# Design review: a minibinder for an AbiEii/AbiGii family nucleotidyl transferase

The target is a nucleotidyl transferase of the AbiEii/AbiGii toxin family, possibly one domain of the full protein. Its site combines an exposed strand edge with neighbouring helices and loops.

Target sequence: MIDRQEVMDFAREFGLTPQVVEKDYTLGWLLAGIAAHPEIGQSWVFKGGTCLKKCYFETYRFSEDLDFTLSNPEHLSEDFLLETFHRVADWLVDQAGIEVPADTIRFEVYKNPRDHNSAQGRVGYRGPMQRRGDAPRIKLDLTDDEILVLDPVMREVHHSYSDRPDTGDSCPQL

Starting binder, 76 residues: QFYIWVGLGSSVSDKELIDLEEELIKLMKRLISLRRRGGDDEEIKRVMKKFEEIAELIEKAIKQREKERERARERQ

Predicted starting complex, target first:
């Protein structure tokens, strides 16, 4: 995990609050945990504004949420999502020292207007700023019925911070 | 750093399209600056490739949004 000073330096450089930078940093590590997961890392497709910012854009841009589409409707269940994200949370603490309090992991599964399952998730975090009180949250939106304009491809996720997520062959098992 | 499966959804938002257009403008400005300074040819090629990639995403997003509007009218 990066220190508070690096968060403050990024916030100053980009004219952002430290809380916004901390969220963007933590979101990047959450992505790495998702990518490292043996089941969802190979089957979930990252998309939306954060995908553009972290996988396509050249310059640093802060991000707030995560959007995925997936093809296995069995993954859109509260039990699967809770179990999966508890394991991703353990990976985050182990690899980065980012705490994800268990009671902050929440998923709501619902029917979208096309009568397909969708889910909205929230994942709390305590990162480099080490704030007390209610943990801030990252939102996730999941659906199984979006048509992709481009075939899925593997792309590198940009990480602007001094530490380095590693999900390759040397990555610990989730 | 690490790799993930990525895609472009059929319901590209106004915000996503604005973000794409802003990136295209930034890359154009960078190309102008690099050429003015006599910048490295390899960096110019890399930035041009990125520019073309973003432009292609914009074109595909606009085309898909026009398709969705046309399908919506046909259901009327």
């Amino acid at each position: 995990m990066i220190d508070r000073q690096e968060v403050m330096d990024f916030a100053r450089e980009f004219g952002l609050t430290p809380q916004v930078v901390e969220k963007d940093y933590t979101l990047g590590w959450l992505l790495a945990g998702i990518a490292a997961h043996p089941e969802i890392g190979q089957s979930w497709v990252f998309k939306g504004g954060t995908c553009l910012k972290k996988c396509y854009f050249e310059t640093y841009r802060f991000s707030e949420d995560l959007d995925f589409t997936l093809s296995n409707p069995e993954h859109l269940s509260e039990d699967f999502l809770l179990e999966t994200f508890h394991r991703v949370a353990d990976w985050l603490v182990d690899q980065a020292g980012i705490e994800v309090p268990a009671d902050t992991i929440r998923f709501e599964v619902y029917k979208n207007p096309r009568d397909h399952n969708s889910a909205q998730g929230r994942v709390g975090y305590r990162g480099p700023m080490q704030r007390r009180g209610d943990a801030p949250r990252i939102k996730l939106d999941l659906t199984d019925d979006e048509i992709l304009v481009l075939d899925p491809v593997m792309r590198e996720v940009h990480h602007s911070y001094s530490d380095r997520p590693d999900t390759g062959d040397s990555c610990p098992q989730l | 750093q690490f790799y993930i499966w990525v895609g472009l959804g059929s319901s590209v938002s106004d915000k996503e399209l604005i973000d794409l257009e802003e990136e295209l403008i930034k890359l154009m400005k960078r190309l102008i600056s690099l050429r003015r300074r006599g910048g490295d040819d390899e960096e110019i090629k890399r930035v041009m490739k990125k520019f073309e990639e973003i432009a292609e995403l914009i074109e595909k997003a606009i085309k898909q949004r026009e398709k969705e509007r046309e399908r919506a009218r046909e259901r009327q």

The binder lays an N-terminal strand along target V153 to V157, then continues through a loop into two helices that face target L52 to R61. All structures and binding effects here are model predictions, and none is an experimental finding. Each step changes the parent, meaning the best design so far.

## 1. Positions 6 and 62

This step changes V to I at position 6 and I to M at position 62. V6, in the binder's strand, packs against target F46, C51, C55, Y56, V153 and R155; I62, in the second helix, has no steady target contact.

In complex with the target, the variant is predicted to lose much of its affinity, and the parent stays. No reliable pose emerges. An extra methyl group may crowd the enclosed position 6, but either change could contribute.

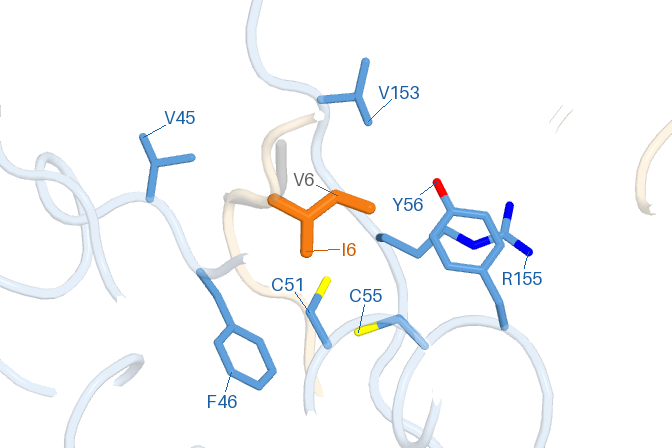
V to I at position 6 beside target F46, C51, C55 and Y56, with the old side chain gray, the new one orange and target residues blue. Throughout, dashed lines are the polar contacts of just the one model drawn; the description keeps to bonds found in a majority of the models.

## 2. Position 23

The change is E to K at position 23, in the first helix. E23 rests on target F57, hydrogen-bonds to the E58 backbone and forms a salt bridge with R61.

Introduce it and the prediction is a steep decline in binding, so the parent stays. The model cannot place the variant confidently. Lysine probably both forfeits the carboxylate's interactions and repels target R61.

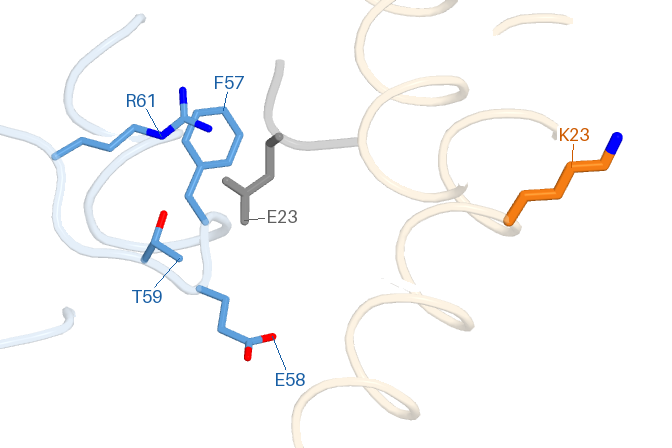
E to K at position 23, overlaid on the parent's pose, with target F57, E58, T59 and R61.

## 3. Positions 18 and 48

The changes are I to Y at position 18 and M to K at position 48, one in each helix. Neither old residue steadily touches the target.

With this pair, predicted binding improves, and the variant becomes the parent. The new residues make no steady contact either, and binder E16 loses its hydrogen bond to the target G49 backbone. The contacts do not explain the gain.

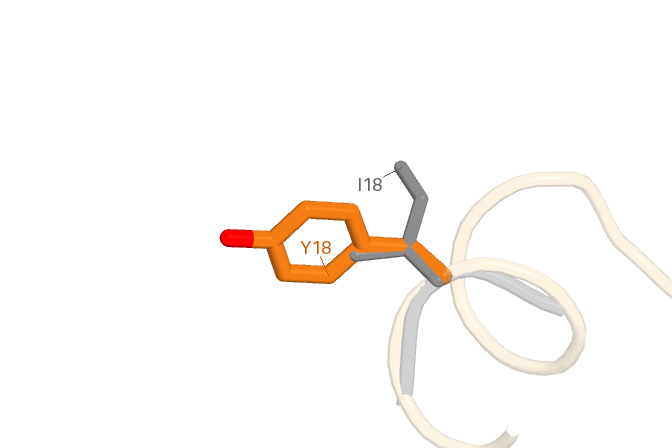
I to Y at position 18, with no target residue near enough to draw.

## 4. Positions 10 and 23

This step makes S to K at position 10 and E to A at position 23. S10, in the binder's loop, hydrogen-bonds with target E146 and I147. E23 engages target F57, E58 and R61.

Swap these in and the design ends up a far weaker binder in the model, so the parent stays. There is no dependable pose. Both polar anchors lose their hydrogen-bonding oxygens, a plausible cause, though their shares cannot be separated.

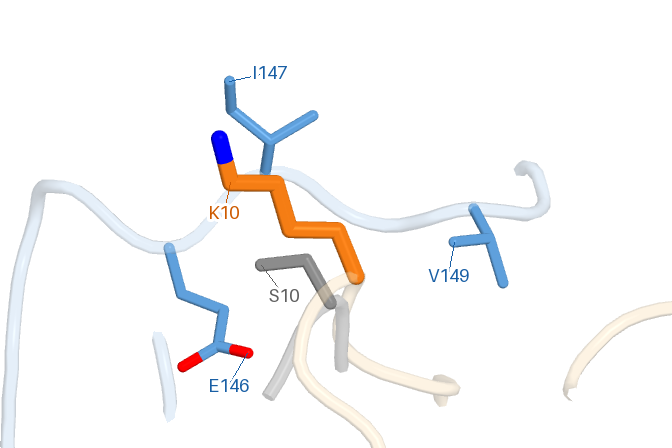
S to K at position 10, with target E146, I147 and V149.

## 5. Positions 4 and 53

The changes are I to L at position 4 and E to Q at position 53. The strand's I4 packs against target A35, F46 and V157. E53, in the second helix, touches target Y56 and pairs with R155.

Together they are expected to lower affinity, and the parent stays. L4 keeps its neighbours and adds target L31, while Q53 keeps Y56 but loses the salt bridge. That loss may be responsible, or leucine may suit the strand less than a beta-branched residue does.

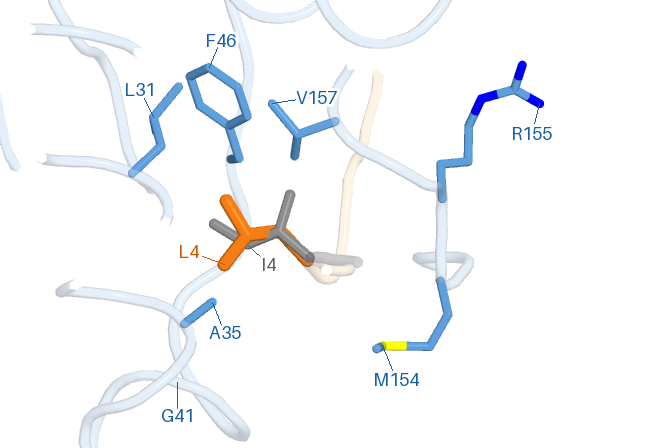
I to L at position 4, with target L31, A35, F46 and V157.

## 6. Position 2

The change is F to H at position 2. Just ahead of the strand, F2 lies against target L31, A32, A35, V157, P165 and T167.

This is predicted to be an affinity-neutral change, and the parent stays. H2 gives up target A35 but keeps the other neighbours and hydrogen-bonds to the A32 backbone. A smaller, polar ring seems to compensate for the packing it loses.

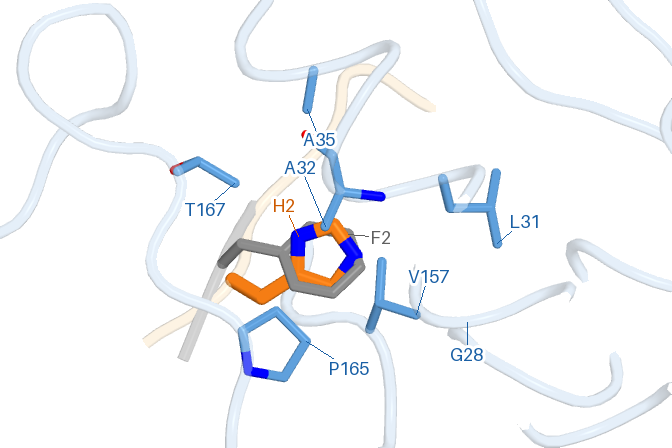
F to H at position 2, with target L31, A32, A35, V157 and P165.

## 7. Positions 4 and 53

Here the changes are I to V at position 4 and E to D at position 53. I4 sits against target A35, F46 and V157, and E53 meets target Y56 and R155.

Introduce both and there is essentially no shift in predicted binding; the parent stays. V4 trades target A35 for L31, and D53 retains the salt bridge, while a few contacts lapse at binder S11, E16 and D19. Preserving both beta-branching and the negative charge may be what separates this pair from step 5.

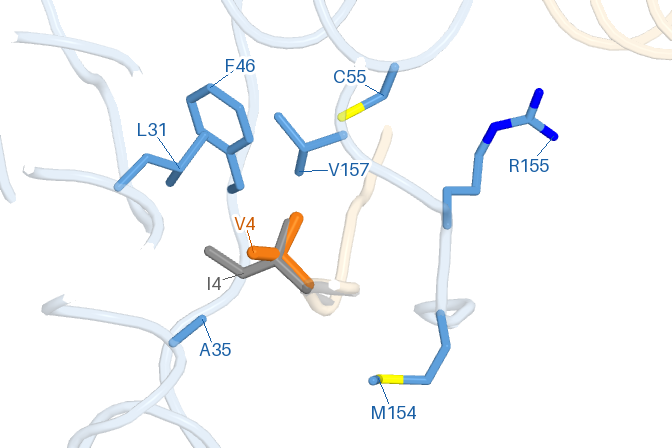
I to V at position 4, with target L31, A35, F46 and V157.

## 8. Positions 4 and 57

This step makes I to S at position 4 and L to D at position 57. I4 occupies the pocket by target F46 and V157; L57, in the second helix, leans on target Y56.

Here modelled binding suffers badly, and the parent stays. The complex has no convincing pose. Both changes put small polar groups against hydrophobic surface, so either could be costly.

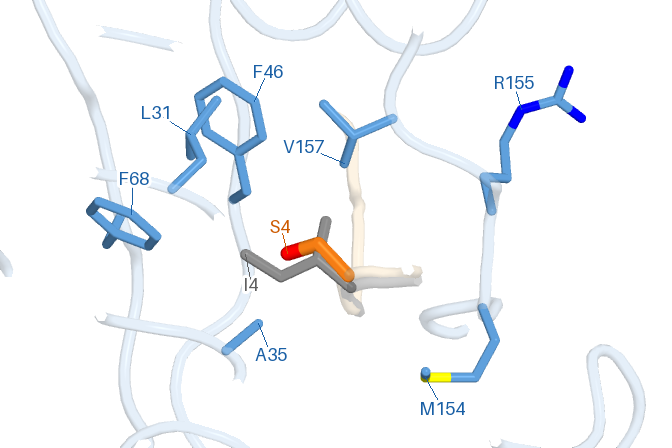
I to S at position 4, with target L31, A35, F46 and V157.

## 9. Position 26

The change is K to Y at position 26, in the first helix. K26 holds its positive charge close to target R61.

Swap in tyrosine and the design ends up a stronger binder by prediction, becoming the parent. Y26 packs against target E58 and T59. Binder D19 gains a salt bridge to target R61 as binder E22 loses one, and binder E23 adds a hydrogen bond to the target T59 backbone. The likely benefit is replacing repulsion with a ring that covers the loop.

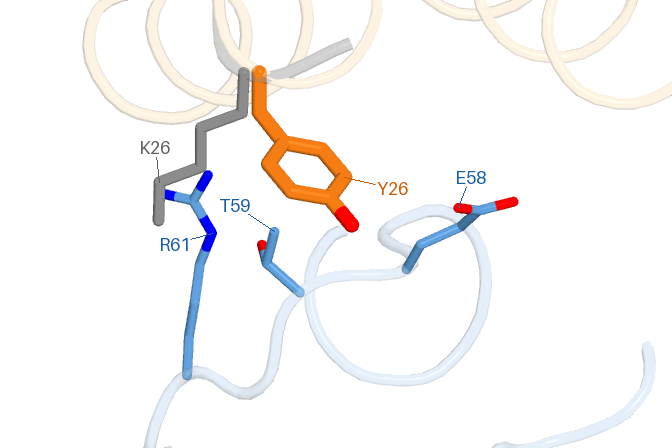
K to Y at position 26, with target E58, T59 and R61.

## 10. Position 50

The change is K to Q at position 50, in the second helix. K50 hydrogen-bonds to the backbone of target Y56 and lies near the similarly charged R155.

It is expected to leave affinity about intact, and the parent stays. Q50 only grazes target E58. Relief from repulsion may offset the lost hydrogen bond.

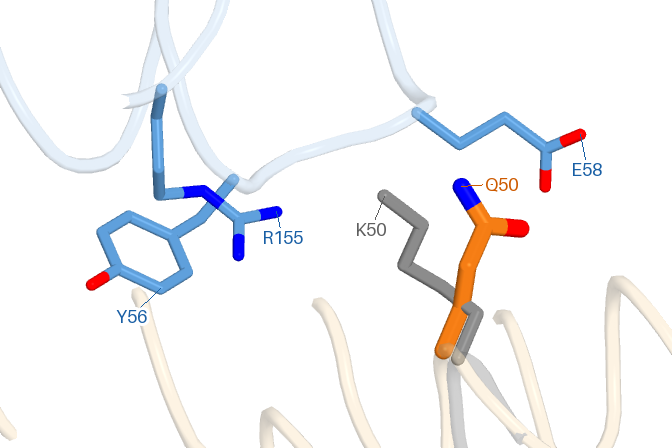
K to Q at position 50, with target Y56, E58 and R155.

## 11. Positions 4 and 54

The changes are I to R at position 4 and I to L at position 54. I4 contacts target A35, F46 and V157, and I54, in the second helix, contacts target F57.

The pair is predicted to be strongly affinity-reducing, so the parent stays. No trustworthy pose is found. A long, charged arginine in a hydrophobic pocket near target R155 is the likelier culprit, although L54 is not tested alone.

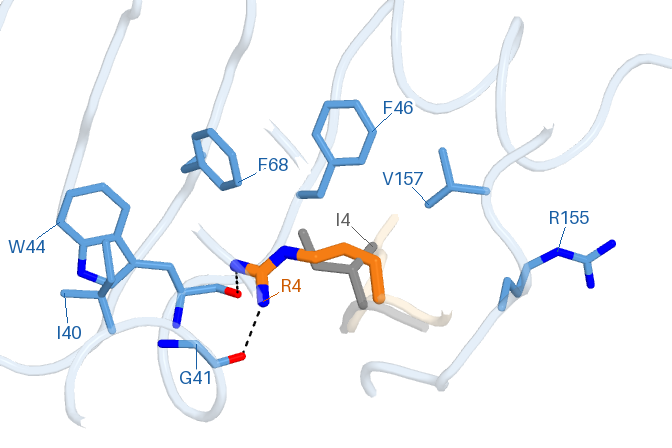
I to R at position 4, with target F46, R155 and V157.

## 12. Positions 6 and 66

This step makes V to I at position 6 and E to D at position 66. V6 is surrounded by target residues including F46, C51, C55 and Y56. E66, in the second helix, has no steady target contact.

Introduce these and the prediction is a decline in binding; the parent stays. I6 keeps all of valine's contacts, D66 makes none steadily, and binder Y3 loses touch with target P172. Both variants carrying I6 fall behind, which suggests a pocket sized for valine, though neither isolates the change.

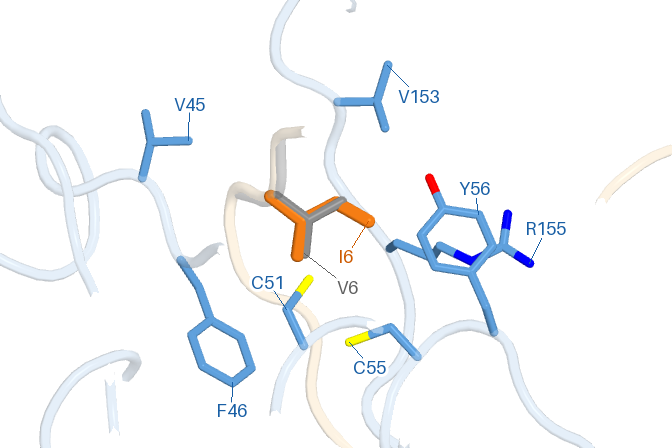
V to I at position 6, with target F46, C51, C55, Y56 and V153.

## 13. Position 4

The change is I to E at position 4, where I4 nestles among target A35, F46 and V157.

With this change alone, predicted binding suffers severely, and the parent stays. The model settles on no clear pose. Burying a carboxylate is probably too costly even with target R155 nearby. This fits the serine and arginine variants: the pocket appears to need a nonpolar side chain.

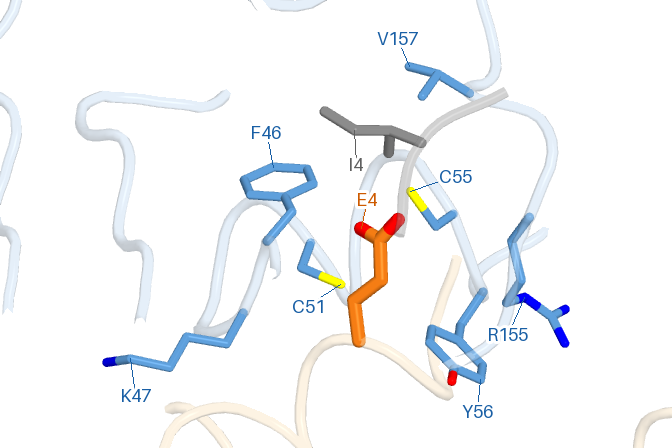
I to E at position 4, overlaid on the parent's pose, with target F46, R155 and V157.

## 14. Position 20

The change is L to P at position 20. From the first helix, L20 packs against target L52 and F57.

Swap in proline and the design is predicted to be a much weaker binder, so the parent stays. Its placement on the target is uncertain. Proline lacks both leucine's reach and a backbone NH, so it probably disturbs the packing and the helix together.

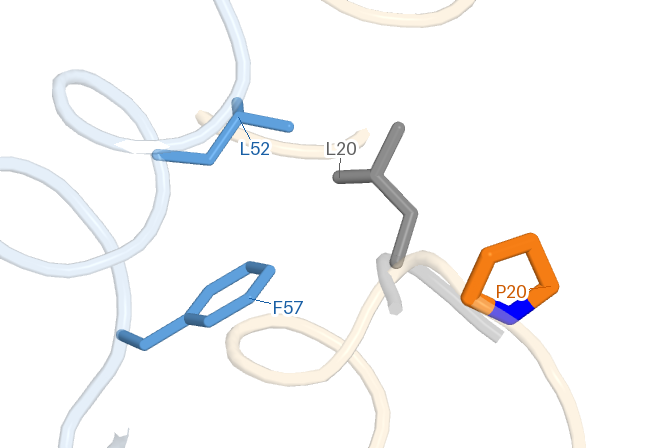
L to P at position 20, overlaid on the parent's pose, with target L52 and F57.

## 15. Positions 3 and 28

The changes are Y to L at position 3 and M to Q at position 28. The strand's Y3 touches target M154, R155, E156 and P172; M28, in the first helix, has no steady target contact.

They are expected to leave affinity largely as it is, and the parent stays. L3 loses only target P172, and Q28 remains clear of the interface. An aromatic ring seems dispensable at position 3.

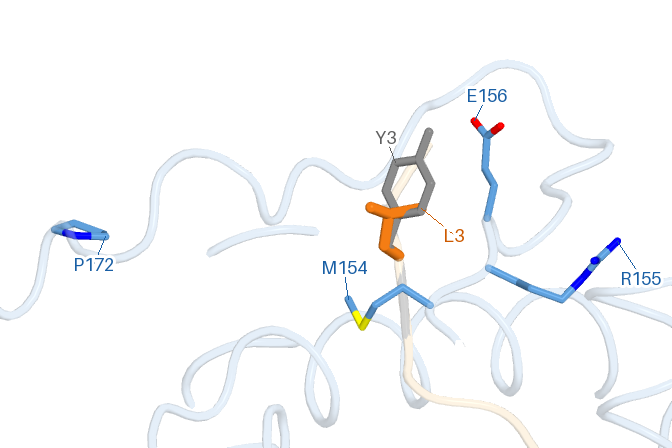
Y to L at position 3, with target M154, R155, E156 and P172.

## 16. Positions 21 and 28

This step makes E to Q at position 21 and M to Q at position 28. Both lie in the first helix without steady target contacts.

The variant is affinity-neutral in the model, and the parent stays. Neither glutamine engages the target, which likely explains the tolerance. Binder Q1 gains a backbone hydrogen bond with target P165, to no evident benefit.

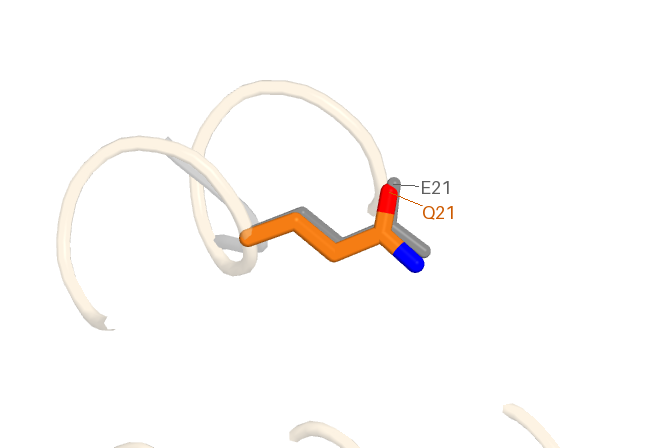
E to Q at position 21, with no target residue close enough to show.

## 17. Positions 8 and 57

The changes are L to M at position 8 and L to Y at position 57. The loop's L8 packs against target V149 and L150 and shares a backbone hydrogen bond with V149. L57 rests on target Y56.

Introduce both and predicted binding declines sharply; the parent stays. M8 keeps the backbone bond but packs against target Y56 and L150, while Y57 moves to target L52 and V149. Binder E16 loses its packing on target G48 and L52, and binder K50 its bond to Y56. The new side chains may force a poorer fit, though neither can be blamed alone.

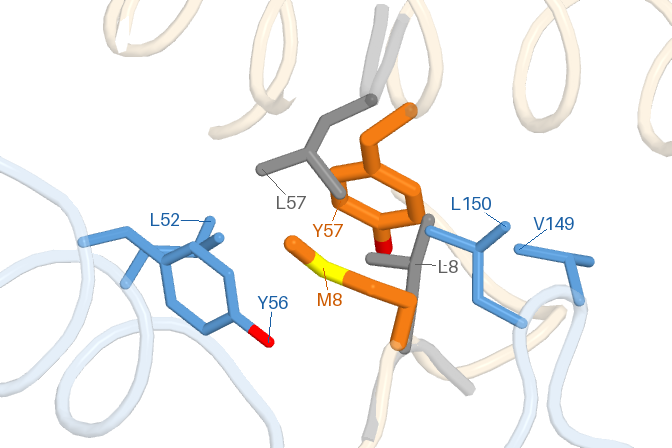
L to M at position 8 and L to Y at position 57, with target L52, Y56, V149 and L150.

## 18. Positions 16 and 53

This step makes E to D at both position 16 and position 53. E16, in the first helix, packs against target G48 and L52. E53 touches target Y56 and pairs with R155.

With the two aspartates, predicted binding improves, and the variant becomes the parent. D16 keeps only target L52, and D53 keeps both partners. Binder K50 exchanges its bond to target Y56 for a salt bridge with E58, against which binder R30 now packs. Shorter acids may let the helices settle better. D53 also appears in the neutral step 7, but with a different partner change, so the credit remains shared.

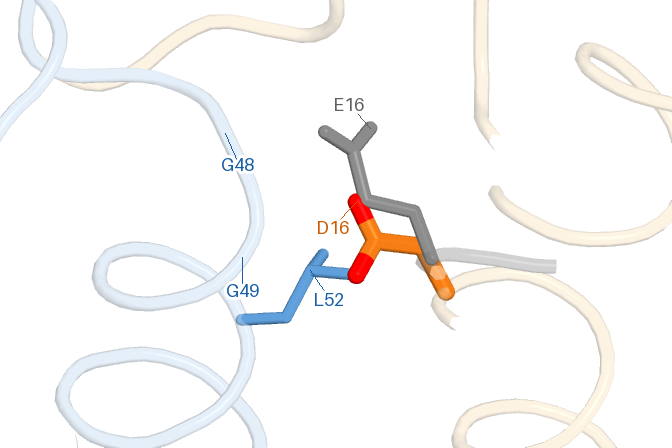
E to D at position 16, with target G48, G49 and L52.

## What the target wants

The best design comes from step 18. It carries E to D at position 16, I to Y at 18, K to Y at 26, M to K at 48 and E to D at 53. It is predicted to bind far better than the start, with a confidently modelled interface.

Final sequence: QFYIWVGLGSSVSDKDLYDLEEELIYLMKRLISLRRRGGDDEEIKRVKKKFEDIAELIEKAIKQREKERERARERQ

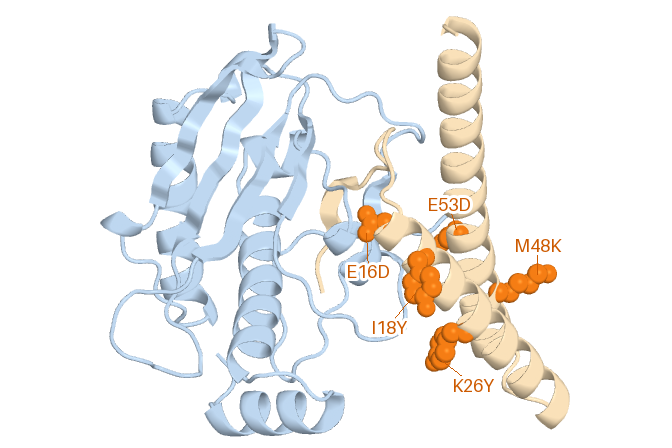
The final complex, with the target pale blue, the binder pale orange and side chains that differ from the start as orange spheres.

The predictions favor a binder strand that makes backbone hydrogen bonds with target F46, V153 and R155 and fills the adjoining pockets. Binder position 4 suits isoleucine or valine, and position 6 appears to prefer valine. Position 2 accepts phenylalanine or histidine, and position 3 tyrosine or leucine. W5 packs broadly but is untested. Binder L8, L20, I54 and L57 cover the hydrophobic surface around target L52, Y56, F57 and V149, with S10 holding the loop at target E146 and I147, though of these only L20 is tested alone.

Along the helices, the predictions favor glutamate at binder position 23 facing target R61, tyrosine at 26 over target E58 and T59, and probably an acid at 53 facing target R155. They argue against positive charge near target R61, polar or charged side chains at binder position 4, proline at 20, and replacing the leucines at 8 and 57 together with longer or bulkier residues.